How can a small helical protein hold on to a surface that mixes charged and aromatic side chains on short strands with a highly acidic tail? Charged groups give up contact with water when they enter an interface, so they generally need well-placed partners. Here that surface belongs to a TF-B3 domain-containing protein from Glycine subgen. Soja, and the binder is a 65-residue minibinder.

Target: MPPLEQQTCGRPVPRLTTRKYVWTTEVTQSMLGASYPLVLPTSVGPYVHACAQHMTILRKHAPALQWNVIVNGEKYITRPWYQFLVDSDFIHGDEISFYFRSYDKVWEMVIRRQKDWEDTDSD

Starting binder: SDDENFDRLLLLFRQFKAARRAGDKARMAELKAQIIELVKRMEGGQYTPRERENIQKILAKVKAN

This is the structural model for those sequences.
Amino acid sequence: MPPLEQQTCGRPVPRLTTRKYVWTTEVTQSMLGASYPLVLPTSVGPYVHACAQHMTILRKHAPALQWNVIVNGEKYITRPWYQFLVDSDFIHGDEISFYFRSYDKVWEMVIRRQKDWEDTDSD
Amino acid sequence: SDDENFDRLLLLFRQFKAARRAGDKARMAELKAQIIELVKRMEGGQYTPRERENIQKILAKVKAN
């Protein structure tokens, strides 16, 4: 919902270094077994538009990914998705979360392995 | 960063559970205090719904001990 009043005075803009959570993809058994495209949720659309359908995705301790989003009714990533899964030793149940930085239109990726959730549940 | 904070929270919780298994009450109290303080610092961060759920689970478990 848009704000009822716009800020028009000389008030300092807070320095924003935060990323915004956008979506999570769970790695499924079928994703690991075949070269399927990744279909992006509808909610991702405004962010794909903001980055002109090109995702530069920063990763910890690895080179950034450069993914183009194909739009044909749905929004999806084709060839690079499967290659990324194969290269990264994912298993079923691992999660890949995507964040967006609006100031430079760059994405960040956070990987949560299945064991991270098991640690929280165990005693 | 937010993901580093979550990774640190997981580490502290593993250490808390190890201290509990060892009966080390002083170490448990120290780790409980560190976990509570870290969770307070994480309140303004951007976390997934599942991460938020797990933060609260950890907090509840350490407060119960």
């Amino acid at each position: 919902m848009p704000p009822l009043e716009q800020q028009t005075c000389g008030r300092p803009v807070p320095r924003l270094t935060t990323r915004k959570y956008v979506w999570t993809t769970e790695v499924t058994q079928s994703m690991l077994g075949a070269s399927y495209p990744l279909v992006l949720p509808t909610s991702v659309g405004p962010y794909v538009h903001a980055c002109a359908q090109h995702m530069t995705i920063l990763r910890k301790h690895a080179p950034a990914l450069q993914w183009n989003v194909i739009v044909n009714g749905e929004k999806y990533i084709t060839r690079p998705w499967y290659q990324f899964l194969v290269d990264s030793d994912f298993i079923h149940g691992d999660e890949i979360s995507f964040y967006f930085r609006s100031y430079d239109k760059v994405w960040e990726m956070v990987i949560r392995r299945q064991k991270d959730w098991e640690d929280t549940d165990s005693d | 960063s937010d993901d580093e904070n979550f990774d640190r929270l997981l580490l502290l919780f593993r250490q808390f559970k190890a201290a509990r298994r060892a009966g080390d009450k002083a170490r448990m109290a120290e780790l409980k205090a560190q976990i509570i303080e870290l969770v307070k610092r994480m309140e303004g961060g951007q976390y997934t719904p599942r991460e938020r759920e797990n933060i609260q689970k950890i907090l509840a478990k350490v407060k119960a001990n």

Every structure and binding effect here comes from computer prediction, not measurement. Each trial edits the working design, the best binder so far, and is compared with it.

## Trial 1: Positions 3 and 34

What does D3->T + Q34->M do? The pair is predicted to bind better and enters the working design. In helix 1, T3 replaces a salt bridge to target R19 with a hydrogen bond, still touches target V110, and loses a backbone hydrogen bond to target R112. Position 34, in helix 2, has no lasting contact either way. The contacts do not explain the gain, and neither edit can be credited alone.

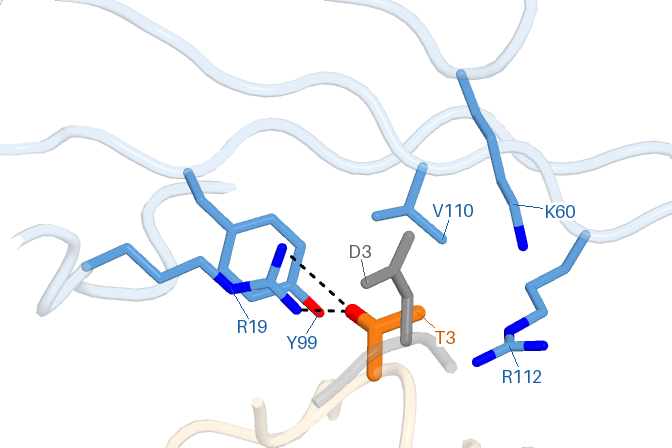
D3->T near target R19, V110 and R112, with the old side chain gray, the new one orange and target residues blue. Only one of the repeated predictions is pictured each time, with dashes for its possible hydrogen bonds; the text follows the consensus of the predictions, so the two can differ.

## Trial 2: Position 50

How does R50->W fare? It is strongly disfavored by the calculation. In helix 3, the arginine pairs with target E95 and lies against target W117. Tryptophan offers bulk without the charge, and the variant cannot be placed with confidence.

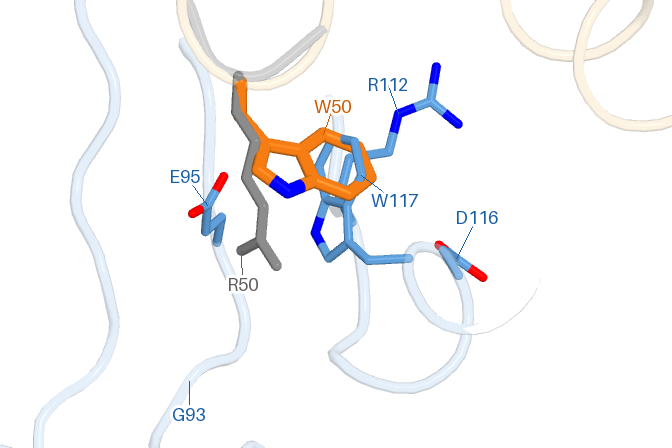
R50->W overlaid on the earlier pose, near target E95 and W117.

## Trial 3: Position 3

What about T3->E? It comes out behind in the prediction, with an uncertain binding mode. Glutamate could in principle pair with target R19, but the shorter threonine may fit better beside target V110.

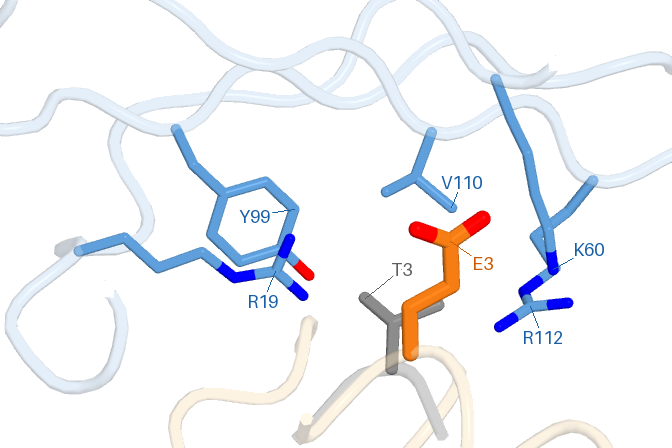
T3->E near target R19 and V110.

## Trial 4: Position 50

What follows from R50->Y? The variant is predicted to bind far more weakly and has no reliable pose. Tyrosine can donate a hydrogen bond but, like tryptophan, cannot form the salt bridge to target E95.

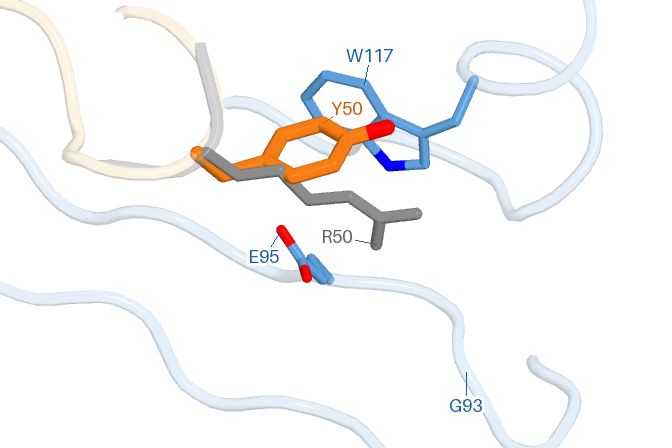
R50->Y overlaid on the earlier pose, near target E95 and W117.

## Trial 5: Positions 46 and 50

How does Q46->H + R50->Q compare? It falls far behind in the prediction, without a dependable pose. The binder's loop residue Q46 touches target K20 and hydrogen-bonds to the backbone of target Y21. Either edit could be responsible, though losing the charge at 50 fits the earlier results.

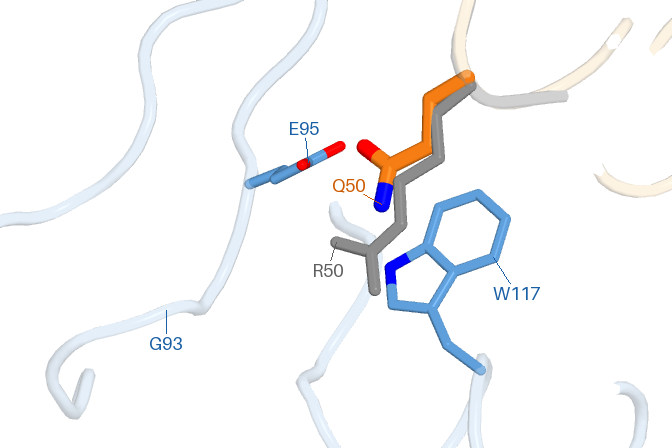
R50->Q overlaid on the earlier pose, near target E95 and W117.

## Trial 6: Position 2

What is the effect of D2->Q? Predicted binding is worse, and the pose becomes doubtful. The binder's D2 only grazes target R19, so contacts explain little. Aspartate may help by stabilizing the start of helix 1.

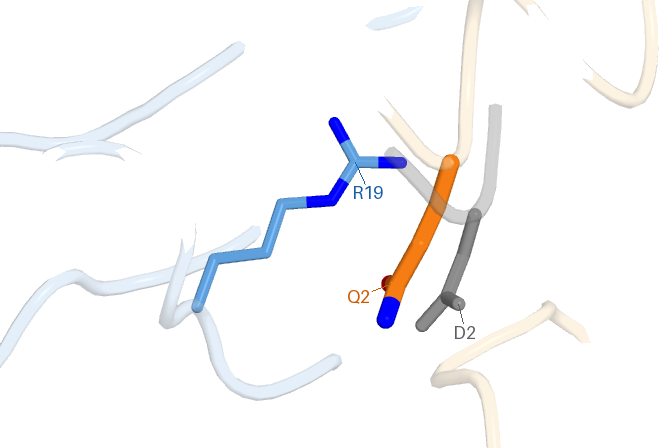
D2->Q near target R19.

## Trial 7: Position 48

Where does T48->S lead? It is predicted to bind much more tightly and joins the working design. This loop residue stays against target Y21, and its backbone gains a hydrogen bond to target Y99. Elsewhere, binder D7 gains a salt bridge to target K60, and binder T3 a backbone bond to target R112. Removing a methyl group may let the binder settle closer.

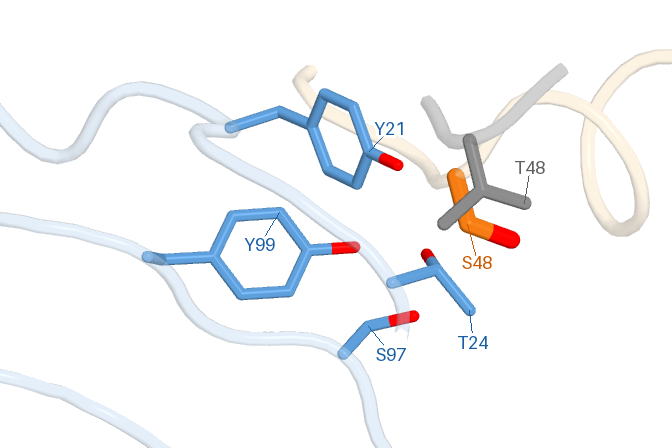
T48->S near target Y21 and Y99.

## Trial 8: Position 61

Does K61->R matter? The prediction hardly moves, so lysine stays. Both side chains, late in helix 3, pair with target D123 and hydrogen-bond to the tail's backbone, which suggests that either positive residue serves.

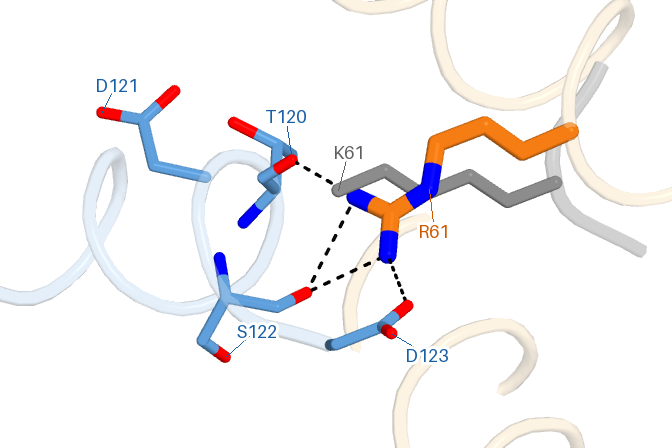
K61->R near target T120, D121, S122 and D123.

## Trial 9: Position 54

And N54->S? It is predicted to be tolerated, but is not adopted. Serine in helix 3 still touches target T120, while losing asparagine's hydrogen bond to it and the contact with target W117. Those interactions appear dispensable.

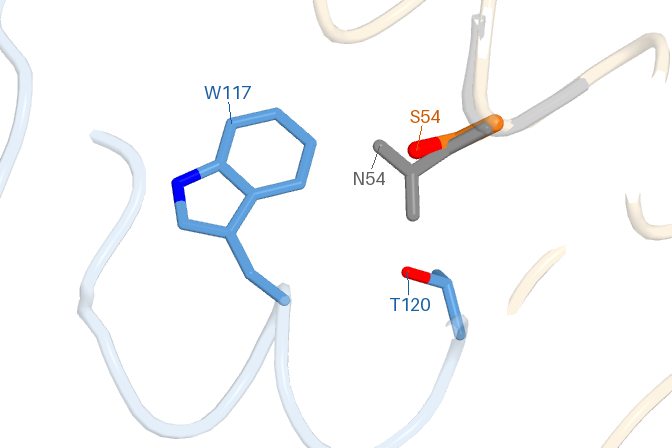
N54->S near target W117 and T120.

## Trial 10: Positions 5 and 14

What comes of N5->L + R14->K in helix 1? Predicted binding is about the same, and neither is kept. Position 5 stays clear of the target, and lysine loses arginine's salt bridge to target D119. That bridge seems to add little, unless leucine compensates.

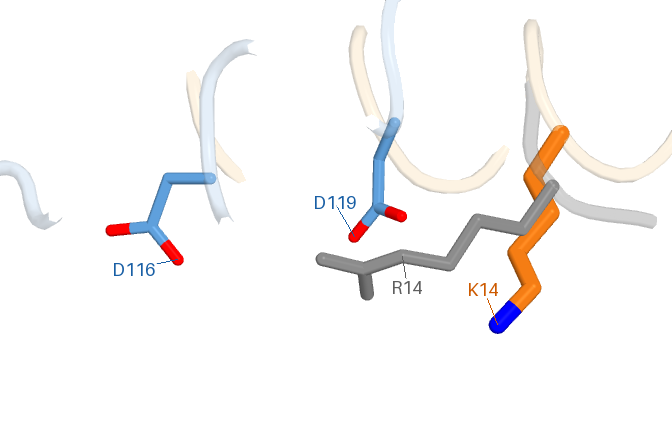
R14->K near target D116 and D119.

## Trial 11: Position 7

How is D7->W received? It is predicted to be severely damaging, and no trustworthy pose emerges. The helix 1 aspartate bridges target K60 and R112. A large neutral ring cannot balance their charges and may also crowd them.

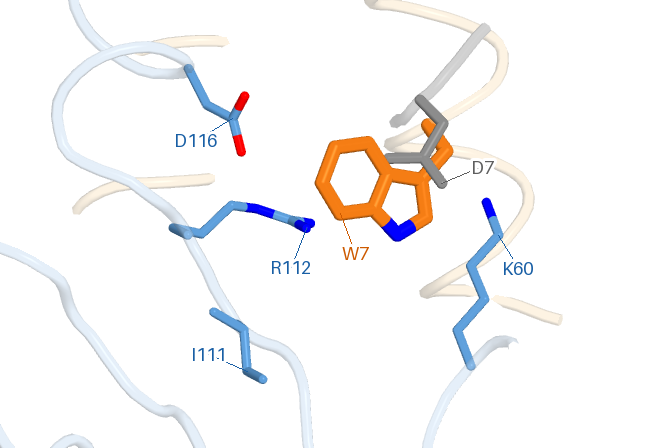
D7->W near target K60 and R112.

## Trial 12: Position 13

What changes with F13->A? The calculation is essentially indifferent, and the working design stands. Alanine gives up the ring's contact with target T120, so bulk at this helix 1 position seems unnecessary.

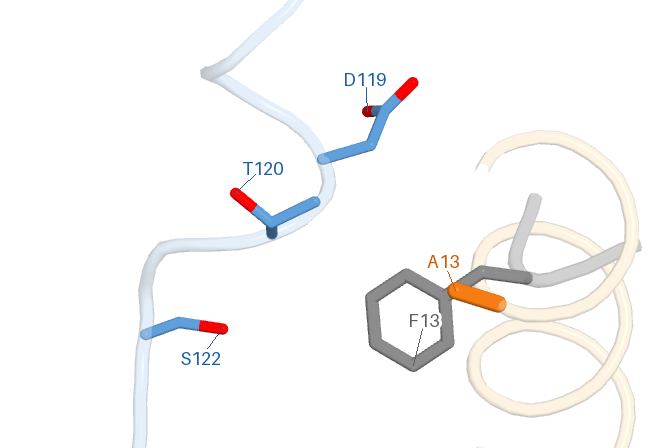
F13->A near target D119, T120 and S122.

## Trial 13: Position 7

What does D7->G bring? It is predicted to bind much worse. The salt bridges to target K60 and R112 vanish. Since the largest and smallest replacements both fare badly, lost charge is the likely common cause, though glycine may also loosen the helix.

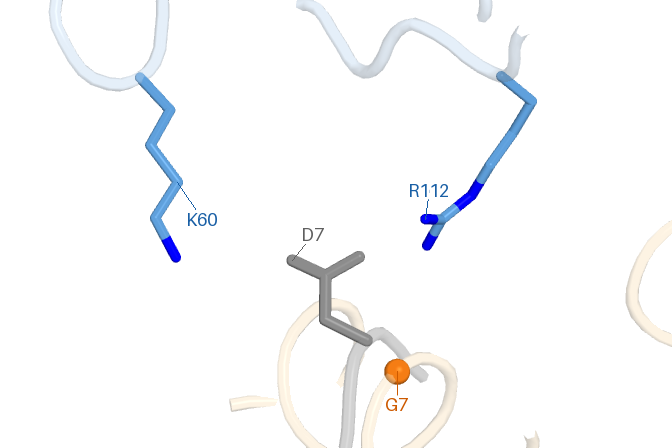
D7->G near target K60 and R112.

## Trial 14: Positions 4 and 13

How does E4->D + F13->M perform? The pair comes out ahead in the prediction, and both edits are carried forward. In helix 1, D4 forms a salt bridge to target K60 that glutamate lacked, while M13 loses contact with target T120. The new bridge is a plausible cause, but D4 is never tested alone.

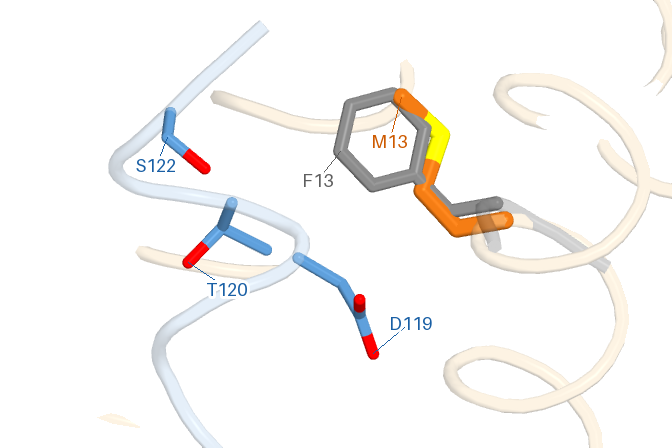
F13->M near target D119, T120 and S122.

## Trial 15: Positions 20 and 51

What happens with R20->H + E51->M? The calculation heavily disfavors it and leaves the pose unresolved. Binder R20, in helix 1, pairs with target D123. Binder E51, in helix 3, pairs with target R112, hydrogen-bonds to target Y99 and touches target W117. Both charges go at once, so this trial cannot separate their effects.

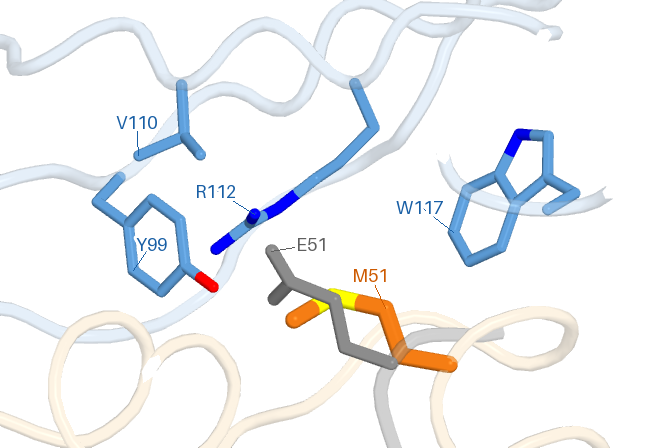
E51->M near target Y99, R112 and W117.

## Trial 16: Positions 17 and 49

What results from K17->R + P49->I? Predicted binding is far weaker. In helix 1, arginine gains a salt bridge to target D123 but loses some of lysine's hydrogen bonds to the tail. Isoleucine only brushes target Y21, where proline sat against it. Proline may also shape the start of helix 3, but neither edit is isolated.

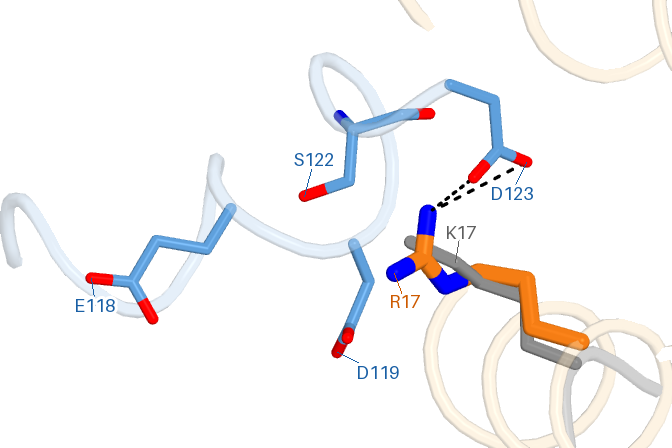
K17->R near target D119, S122 and D123.

## Trial 17: Positions 50 and 58

Where does R50->E + I58->V land? It ends up far behind in the prediction, with no credible pose. Glutamate would face the like charge of target E95, while valine shortens a helix 3 side chain that touches target T120. Repulsion fits the other results at 50, though valine may contribute.

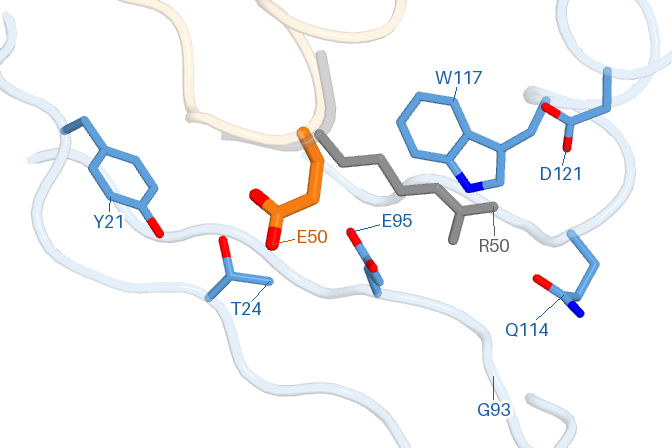
R50->E overlaid on the earlier pose, near target E95 and W117.

## Trial 18: Position 51

What does E51->M do by itself? It is predicted to be very damaging. Methionine still touches target W117 but loses the bonds to target R112 and Y99, so packing apparently cannot replace the carboxylate. This edit could account for trial 15, leaving the role of binder R20 open.

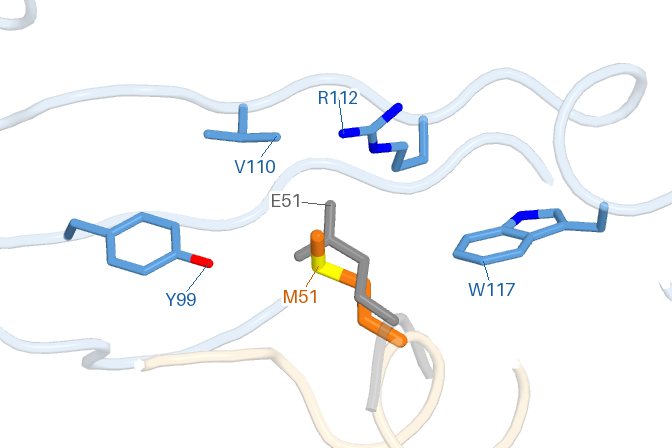
E51->M near target Y99, R112 and W117.

## Trial 19: Positions 6 and 17

How about F6->Y + K17->Y in helix 1? The pair is predicted to be tolerated, without a gain, and is left out. Y6 keeps contact with target R112 but not W117. Y17 hydrogen-bonds to the backbone of target T120 and S122, so position 17 may not need a charge. That casts some suspicion on P49->I in trial 16.

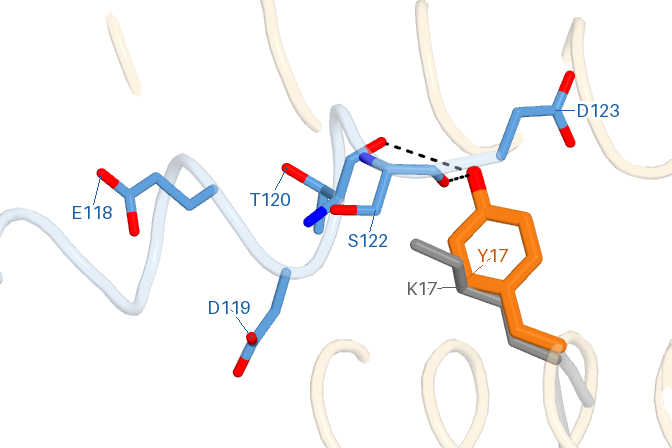
K17->Y near target T120, S122 and D123.

## The resulting design

The overall best carries D3->T + E4->D + F13->M + Q34->M + T48->S. It is predicted to bind far better than the starting binder, with a confidently modelled interface.

Final binder: SDTDNFDRLLLLMRQFKAARRAGDKARMAELKAMIIELVKRMEGGQYSPRERENIQKILAKVKAN

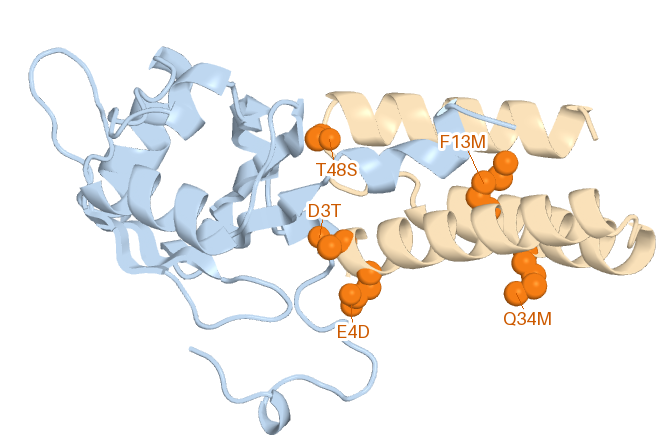
The final complex, with the target pale blue, the binder pale orange and side chains that differ from the start as orange spheres.

## What this target wants

The predictions favor complementary charges around the target's strands. The binder needs aspartate at 7 for target K60 and R112, glutamate at 51 for target R112 and Y99, and arginine at 50 for target E95 and W117. They also favor a small serine at 48 beside target Y21 and Y99. Threonine at 3 and aspartate at 4 look useful, though each arrived with another edit.

Binder positions facing the acidic tail, including 13, 14, 54 and 61, appear more forgiving. The calculations argue against removing the charges at 7, 50 and 51, whether for aromatic bulk, hydrophobic packing or flexibility. They also discourage glutamate at 3 and glutamine at 2 and, less certainly, replacing proline at 49.